Designing a nanobody against a DUF5678 domain-containing protein

The nanobody covers a surface of strands and adjoining loops on a DUF5678 domain-containing protein from Methanococcus maripaludis. The strands offer valines, leucines and a tyrosine, while polar serines and asparagines lie among and beside them.

Target sequence: MPQGTLFNLKMGYNVVNGIKKPRLQLPRTYDSWIGEYVYISSVNGNIVLSISKLNESDVKRKISYFSNAKVKRPVIVIPDEYSSWVECPILVRIYNCGLIVVAKSE

Starting nanobody: EVQLVESGGGLVQPGGSLRLSCAASGRFASLFPMGWYRQAPGKGRELVAGISSDGGRTGYADSVKGRFTISRDNAKNTLYLQMNSLRPEDTAVYYCAFNISVTDSVYDLDYAYWGQGTLVTVSS

Backbone model:
């Protein structure tokens, strides 16, 4: 039995100097996670975000939100190595213990 | 960090039995599938057995079906492989493997984390 909640989402982005940079937006139901930190790993080509470090080279990111948004949604800056994922359909499984697993749908 | 430590390997006669154990560190291990792989000298690593996160689903290589049993104890974060009716061709280094994925498949061939292995030698 899967223990996390599965979402069908799209990899978001922010535009920086004309280039779309990948951003993961979570459903608003996780807005209480804004301000927390996660470590980001690449695991079998998937993106894994965790409150605990999984690999020595993991990048630490703060869960934030877009400052001009009327409704806060959690936003996580995704490393540029995933720029090809921008606007791609993704599967996101979120575990309330502080683990997020992201895979491309196709 | 995720660490996997195998134990229980050794020398055993054909027809004998061994029980392998794998201690997994980290609170997330119980959320994901685990498995046993083996590598015989001069060969690639092959899947021996896999088990779903809750232990409810298992999968085995054809060469070990009916002889090997995979199990897990999530309270102890420990994975087991009971190996019965051992044959010389089972001689290999056995690796515990841990995966993180959006699915809970026992047949995933690309496990992400590996132990250092434990040697099993089956010979008279």
């Amino acid at each position: 039995m899967p223990q996390g909640t599965l979402f069908n989402l799209k990899m978001g982005y922010n535009v920086v100097n004309g280039i779309k940079k990948p951003r993961l937006q979570l459903p608003r139901t996780y807005d209480s996670w804004i301000g927390e930190y996660v470590y980001i790993s690449s695991v079998n080509g998937n993106i894994v975000l965790s409150i605990s470090k999984l690999n020595e080279s993991d990048v630490k990111r703060k869960i934030s939100y877009f400052s001009n948004a009327k409704v806060k949604r959690p936003v996580i800056v995704i490393p540029d190595e995933y720029s090809s994922w921008v606007e791609c359909p993704i599967l996101v499984r979120i575990y309330n213990c502080g683990l997020i697993v992201v895979a491309k749908s196709e | 960090e995720v660490q996997l430590v195998e134990s229980g390997g050794g020398l055993v006669q054909p027809g004998g039995s061994l029980r392998l154990s794998c201690a997994a560190s980290g609170r997330f291990a119980s959320l994901f599938p685990m498995g046993w792989y083996r590598q015989a000298p001069g060969k690639g690593r092959e899947l021996v057995a896999g088990i779903s996160s809750d232990g409810g689903r298992t999968g085995y290589a054809d060469s070990v079906k009916g002889r090997f049993t995979i199990s897990r104890d999530n309270a102890k974060n420990t994975l087991y492989l009971q190996m019965n009716s051992l044959r010389p061709e089972d001689t290999a280094v056995y690796y515990c493997a841990f995966n993180i994925s959006v699915t809970d498949s026992v047949y995933d061939l690309d496990y992400a984390y590996w132990g250092q292995g434990t040697l099993v030698t089956v010979s008279s």

Residues are numbered sequentially along each chain, not by an antibody convention. All structures and binding effects here are computed, and none is measured. Each trial alters the incumbent, the best design so far, and its substitutions carry forward only if the variant replaces it.

1. What does Tyr111Pro do in the binder's CDR3? Result: The variant is predicted to bind far better and becomes the incumbent. Tyr111 only grazes target Asn44, whereas Pro111 makes a backbone hydrogen bond to it. Binder Asn99 also settles against that residue, and binder Ile100 gains a backbone hydrogen bond to target Asn46. Proline restricts the backbone and may hold the loop in a shape that suits these asparagines.

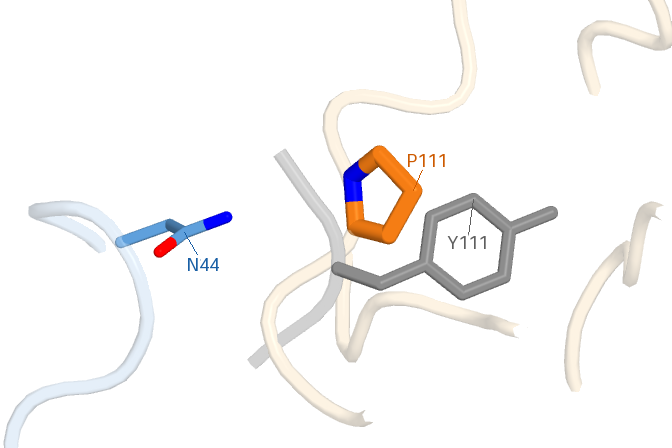
Tyr111Pro beside target Asn44, with the old side chain gray, the new one orange and the target blue. Each close-up shows one of several predicted models, with close polar atoms joined by dashes; a bond that most other predictions lack is treated as absent in the text.

2. How does Ile100Tyr fare in CDR3? Result: It is about level by the score, so Ile100 stays. The ring keeps contact with target Val48 and reaches Val43 and Leu54, but gives up target Val101 and the backbone bond to Asn46. Binder Asn99 also loses its packing against target Asn44. Gains and losses plausibly cancel.

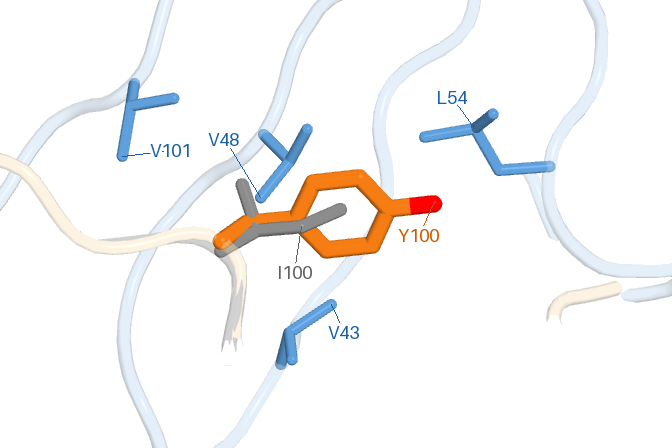
Ile100Tyr with target Val43, Val48, Leu54 and Val101.

3. What follows from Phe32Arg in CDR1 with Asp104Ala in CDR3? Result: The pair is far inferior by the score and is dropped. In the incumbent, Phe32 lies against target Tyr95, Leu99 and Val101, and Asp104 against target Pro2. The variant cannot be placed reliably. A charge on that hydrophobic patch could be costly, but the two effects are not separated.

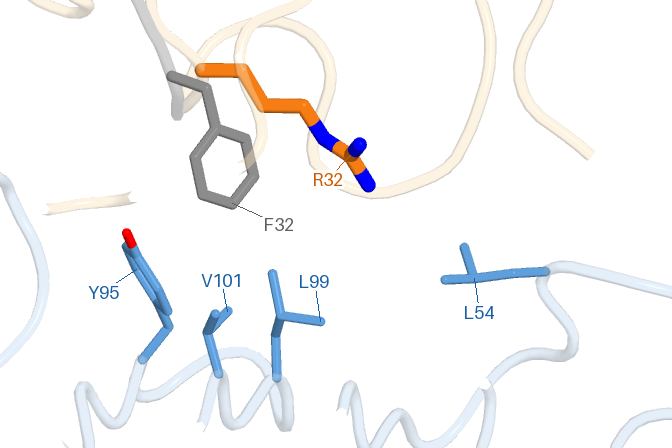
Phe32Arg laid onto the incumbent's pose, with target Leu54, Tyr95, Leu99 and Val101.

4. What do Phe28Tyr and Ala29Val do together in CDR1? Result: This design is predicted to bind better, and both substitutions carry forward. Tyr28 keeps the phenylalanine's contacts with target Ser50, Leu54 and Leu99, adding Cys97 and a hydrogen bond to Ser50. Binder position 29 has no lasting contact in either form, and binder Asn99 loses its packing on target Asn44. The new bond is a plausible contributor, though neither substitution is tested alone.

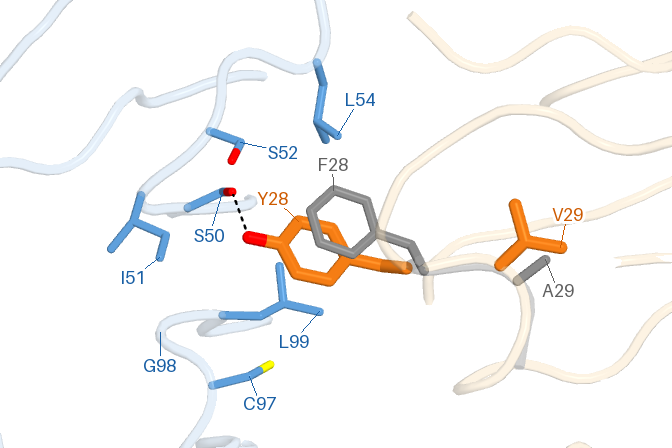
Phe28Tyr and Ala29Val near target Ser50, Leu54, Cys97 and Leu99.

5. How does Ile100Tyr fare in this incumbent? Result: Now it is superior by the score and is kept. The tyrosine again lies across target Val43, Val48 and Leu54, giving up Val101 and the backbone bond to Asn46. Elsewhere, binder Glu1 gains a backbone hydrogen bond with target Leu54 and binder Arg27 meets target Ser52, while binder Tyr28 loses packing on target Ser50. The earlier CDR1 substitutions apparently change how well the larger ring is accommodated.

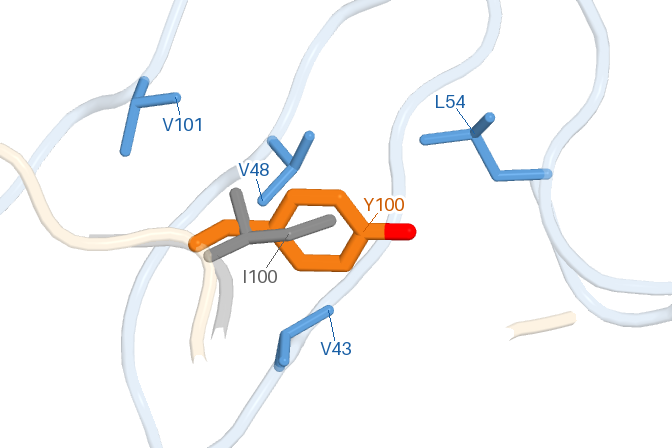
Ile100Tyr with target Val43, Val48, Leu54 and Val101.

6. What is the effect of Tyr28Leu in CDR1? Result: The variant is predicted to bind far worse, and Tyr28 stays. Leucine retains target Leu99 but loses Leu54, Cys97 and the hydrogen bond to Ser50. Binder Arg27 and Tyr113 also lose their packing on target Ser52 and Val43, although binder Pro111 gains a backbone bond to target Asn44. A shorter side chain without a hydroxyl seems unable to span this site.

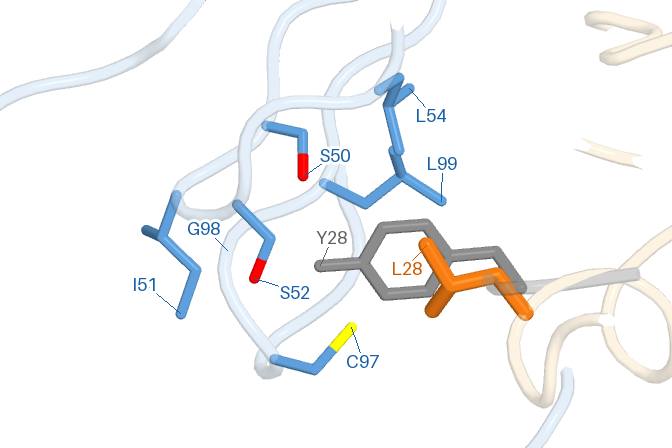
Tyr28Leu near target Ser50, Leu54, Cys97 and Leu99.

7. What happens with Phe32Leu in CDR1 plus Asp110Phe in CDR3? Result: By the score the pair is far inferior, and neither is kept. Leu32 only brushes target Tyr95 and Leu99 and no longer reaches Val101. Phe110 loses the aspartate's hydrogen bonds to target Asn44, and the binder shifts on the target. This trial alone cannot say which loss matters.

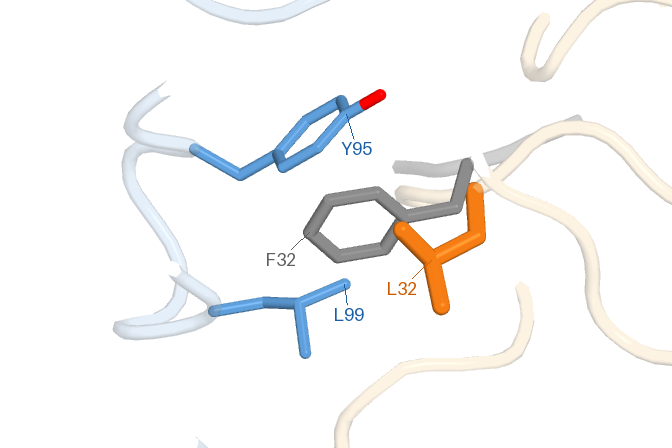
Phe32Leu with target Tyr95 and Leu99, the old binder laid onto the new pose.

8. How do Asn99Tyr and Pro111Arg fare in CDR3? Result: Together they are predicted to bind worse, so the incumbent stands. Tyr99 rests on target Asn46, which the asparagine only skims, and Arg111 makes little contact, much like the proline. Binder Asp54 gains contact with target Met1 and binder Tyr100 with target Asn46, but binder Asp110 and Ala112 lose their hold on target Asn44. Either substitution might disturb the loop there.

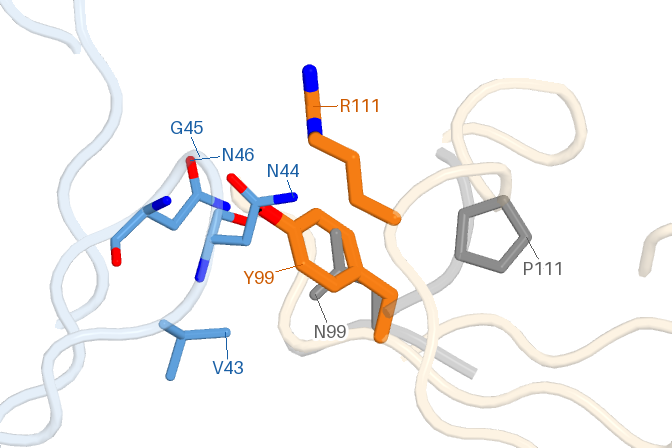
Asn99Tyr and Pro111Arg with target Val43, Asn44, Gly45 and Asn46.

9. What does Tyr100Lys do in CDR3? Result: Lysine is far inferior by the score and is discarded. The tyrosine covers target Val43, Val48 and Leu54, whereas the variant has no dependable modelled position. These nonpolar residues probably offer a charged amine nothing in return for the water it would shed.

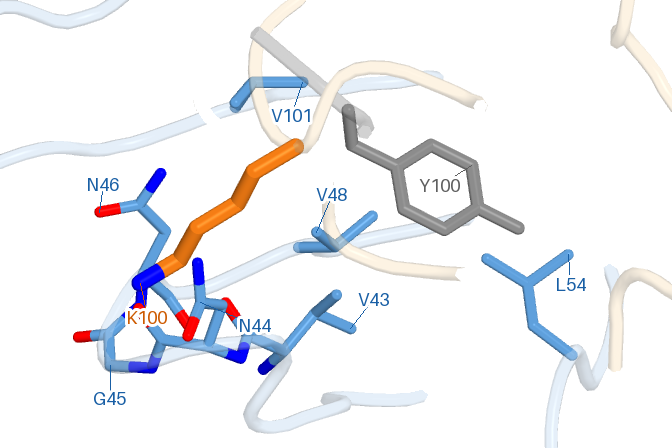
Tyr100Lys laid onto the incumbent's pose, near target Val43, Val48, Leu54 and Val101.

10. What comes of Leu31Gln in CDR1? Result: The design is predicted to bind worse, and Leu31 remains. Both side chains lie against target Tyr95, so the contacts do not explain the difference. Nonpolar leucine may simply suit the aromatic ring better than an amide does.

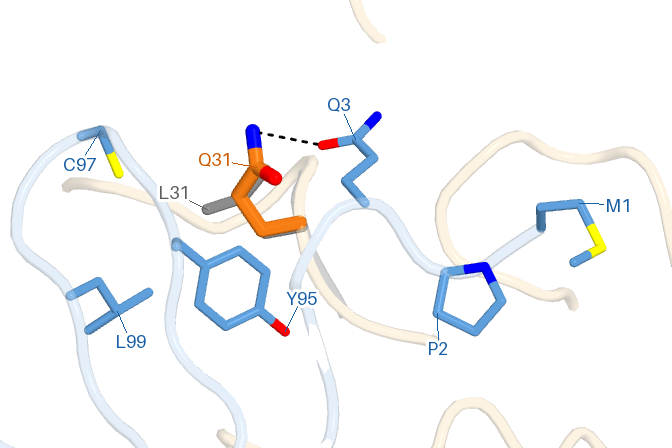
Leu31Gln near target Gln3, Tyr95, Cys97 and Leu99.

11. How does Phe32Tyr fare in CDR1? Result: It is predicted to bind far worse and is not kept. Phenylalanine sits against target Tyr95, Leu99 and Val101, but with one added hydroxyl no trustworthy complex emerges. The patch may lack the room or the hydrogen-bond partner that this group needs.

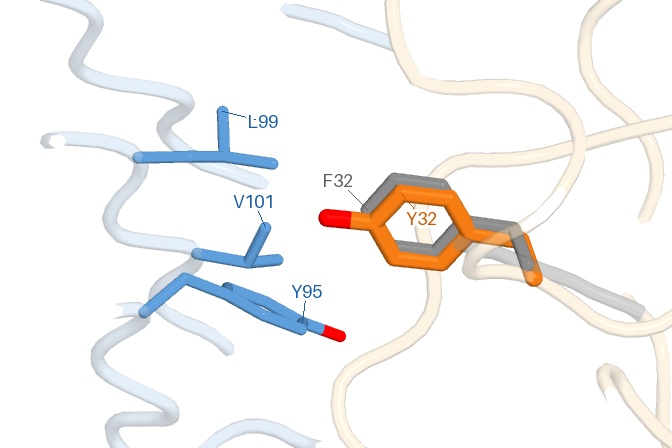
Phe32Tyr with target Tyr95, Leu99 and Val101.

12. What is the effect of Ser53Gln in CDR2? Result: Predicted binding is about unchanged, and the incumbent stays. A glancing contact with target Pro2 gives way to one with Met1. Binder Asp104 gains a salt bridge to target Arg93, with no evident net benefit. Binder position 53 appears peripheral.

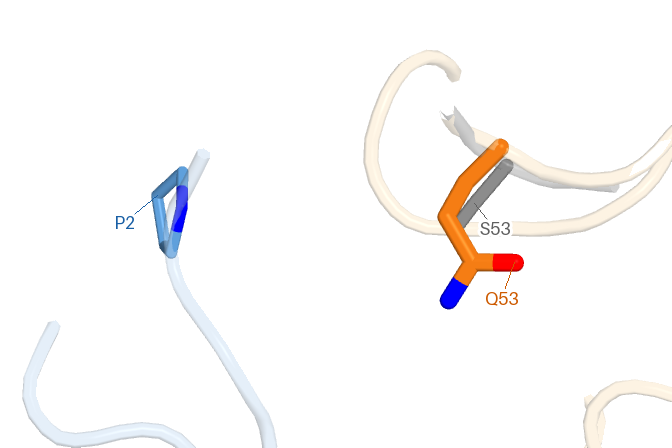
Ser53Gln beside target Pro2.

13. What does Thr103Tyr do in CDR3? Result: The two designs are roughly tied by the score, so Thr103 stays. Threonine hardly meets target Arg93, while tyrosine lies against target Leu6 and Leu91. The contacts do not explain why this added hydrophobic packing brings no gain.

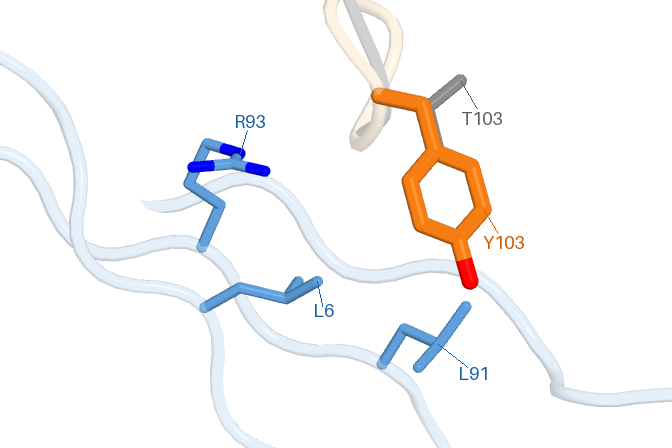
Thr103Tyr with target Leu6, Leu91 and Arg93.

14. What happens with Phe32Leu alone? Result: It is predicted to bind about as well, and Phe32 is retained. Leucine again only brushes target Tyr95 and Leu99, but binder Tyr28 gains packing on target Ser50 and binder Tyr100 a backbone bond to target Asn46, perhaps in compensation. The large loss in trial 7 therefore points to Asp110Phe, at least alongside Leu32.

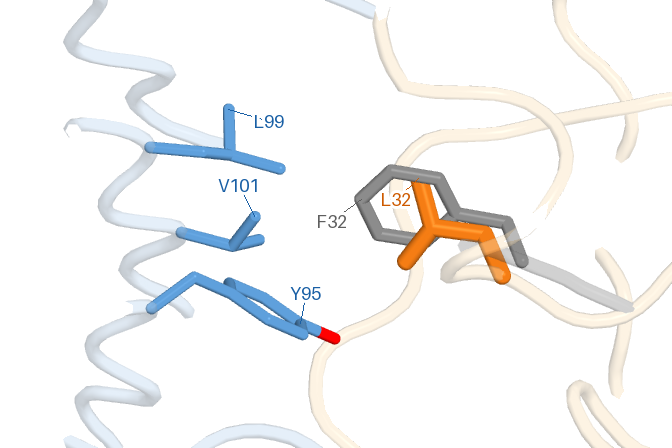
Phe32Leu with target Tyr95, Leu99 and Val101.

15. What comes of Tyr113Leu in CDR3? Result: The variant is inferior by the score and is set aside. Tyrosine rests on target Val43, while leucine finds no consistent partner, probably for lack of reach. Binder Tyr28 also loses target Cys97, and binder Asp110 loses a hydrogen bond to target Asn44.

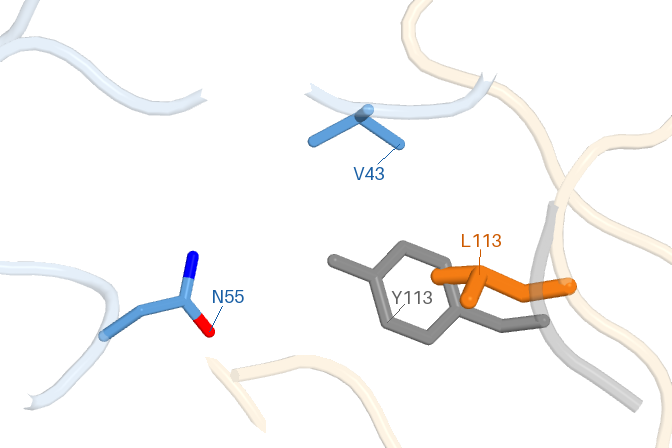
Tyr113Leu with target Val43 and Asn55.

16. How does Phe32Ile fare in CDR1? Result: With isoleucine the design is predicted to bind far worse, so Phe32 stays. Contact with target Tyr95 and Leu99 becomes faint, and Val101 is lost. Binder Glu1 loses its backbone bond with target Leu54, while binder Tyr28 and Ser53 gain contacts with target Ser50 and Gln3. Leucine is tolerated with similarly faint contacts, so lost packing alone is no explanation. Isoleucine's branch next to the backbone may distort CDR1.

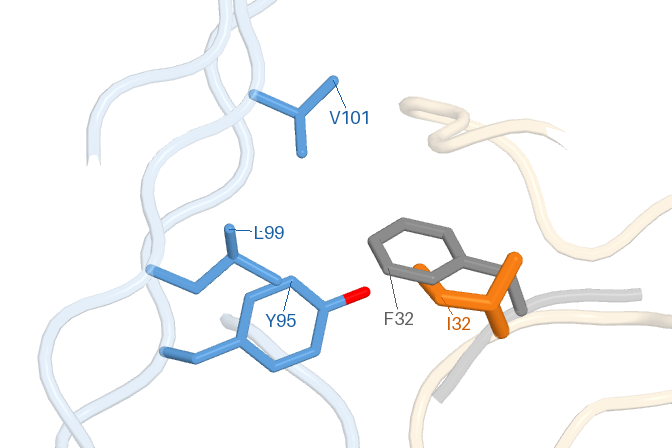
Phe32Ile with target Tyr95, Leu99 and Val101.

17. What does Asp54Glu do in CDR2? Result: Little changes by the score, and Asp54 remains. Aspartate has no persistent target contact, and the longer glutamate just reaches target Gln3. With the charge preserved at the rim of the interface, there is probably little to gain or lose.

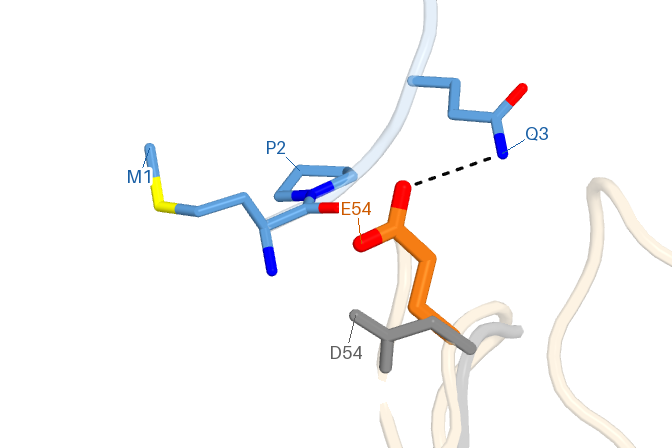
Asp54Glu with target Met1, Pro2 and Gln3.

18. What follows from Tyr100Asn with Asp110Tyr in CDR3? Result: The pair is far inferior by the score and is dropped. In the incumbent, Tyr100 covers target Val43, Val48 and Leu54, and Asp110 hydrogen-bonds to target Asn44. The variant has no reliable placement. Lost hydrophobic cover, lost hydrogen bonds or both could be responsible.

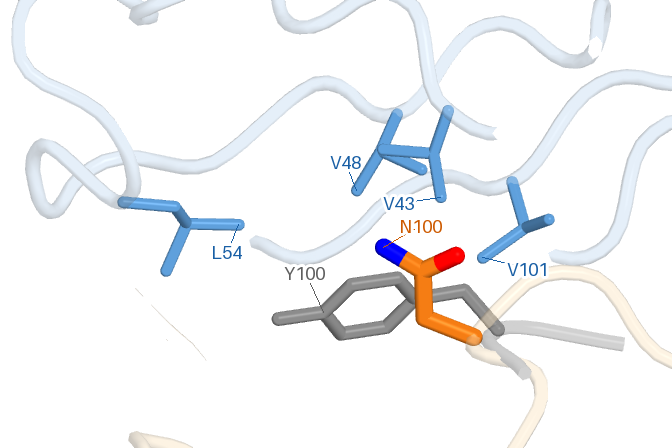
Tyr100Asn laid onto the incumbent's pose, with target Val43, Val48, Leu54 and Val101.

The best design overall comes from trial 5 and carries Phe28Tyr, Ala29Val, Ile100Tyr and Tyr111Pro. It is predicted to bind far better than the starting nanobody, and its interface is modelled with confidence.

Final nanobody: EVQLVESGGGLVQPGGSLRLSCAASGRYVSLFPMGWYRQAPGKGRELVAGISSDGGRTGYADSVKGRFTISRDNAKNTLYLQMNSLRPEDTAVYYCAFNYSVTDSVYDLDPAYWGQGTLVTVSS

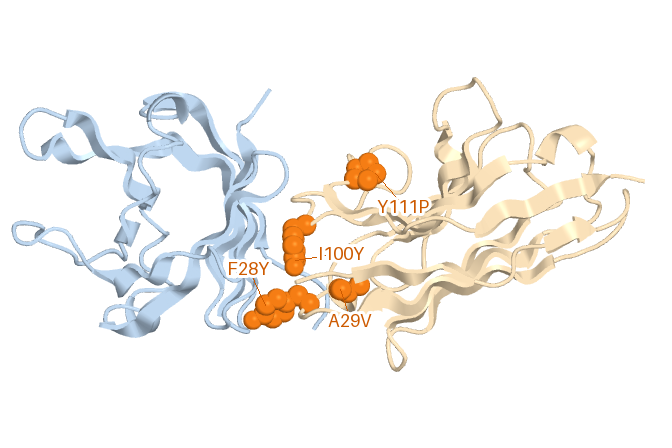
The final complex, with the target pale blue, the binder pale orange and side chains that differ from the start as orange spheres.

The predictions favor a binder that covers the target's hydrophobic strands and hydrogen-bonds to the polar residues beside them. In CDR1, that means tyrosine at 28, spanning target Leu54, Cys97 and Leu99 while bonding to Ser50, and nonpolar leucine at 31 against target Tyr95. Binder position 32 favors phenylalanine on target Tyr95, Leu99 and Val101, and tolerates leucine.

In CDR3, they favor Tyr100 over target Val43, Val48 and Leu54 once binder Tyr28 and Val29 are present. Binder Asp110 and Pro111 suit the loop at target Asn44, and binder Tyr113 suits target Val43. Binder Val102 also lies on the strands, though it is never varied.

The predictions argue against tyrosine or isoleucine at binder position 32, lysine at 100, glutamine at 31 and leucine at 28 or 113. Arginine at 32 and aromatic rings at 110 also look unfavorable, though they appear only in paired substitutions. The changes tried at binder positions 53, 54 and 103 bring no predicted gain, even where they add contacts.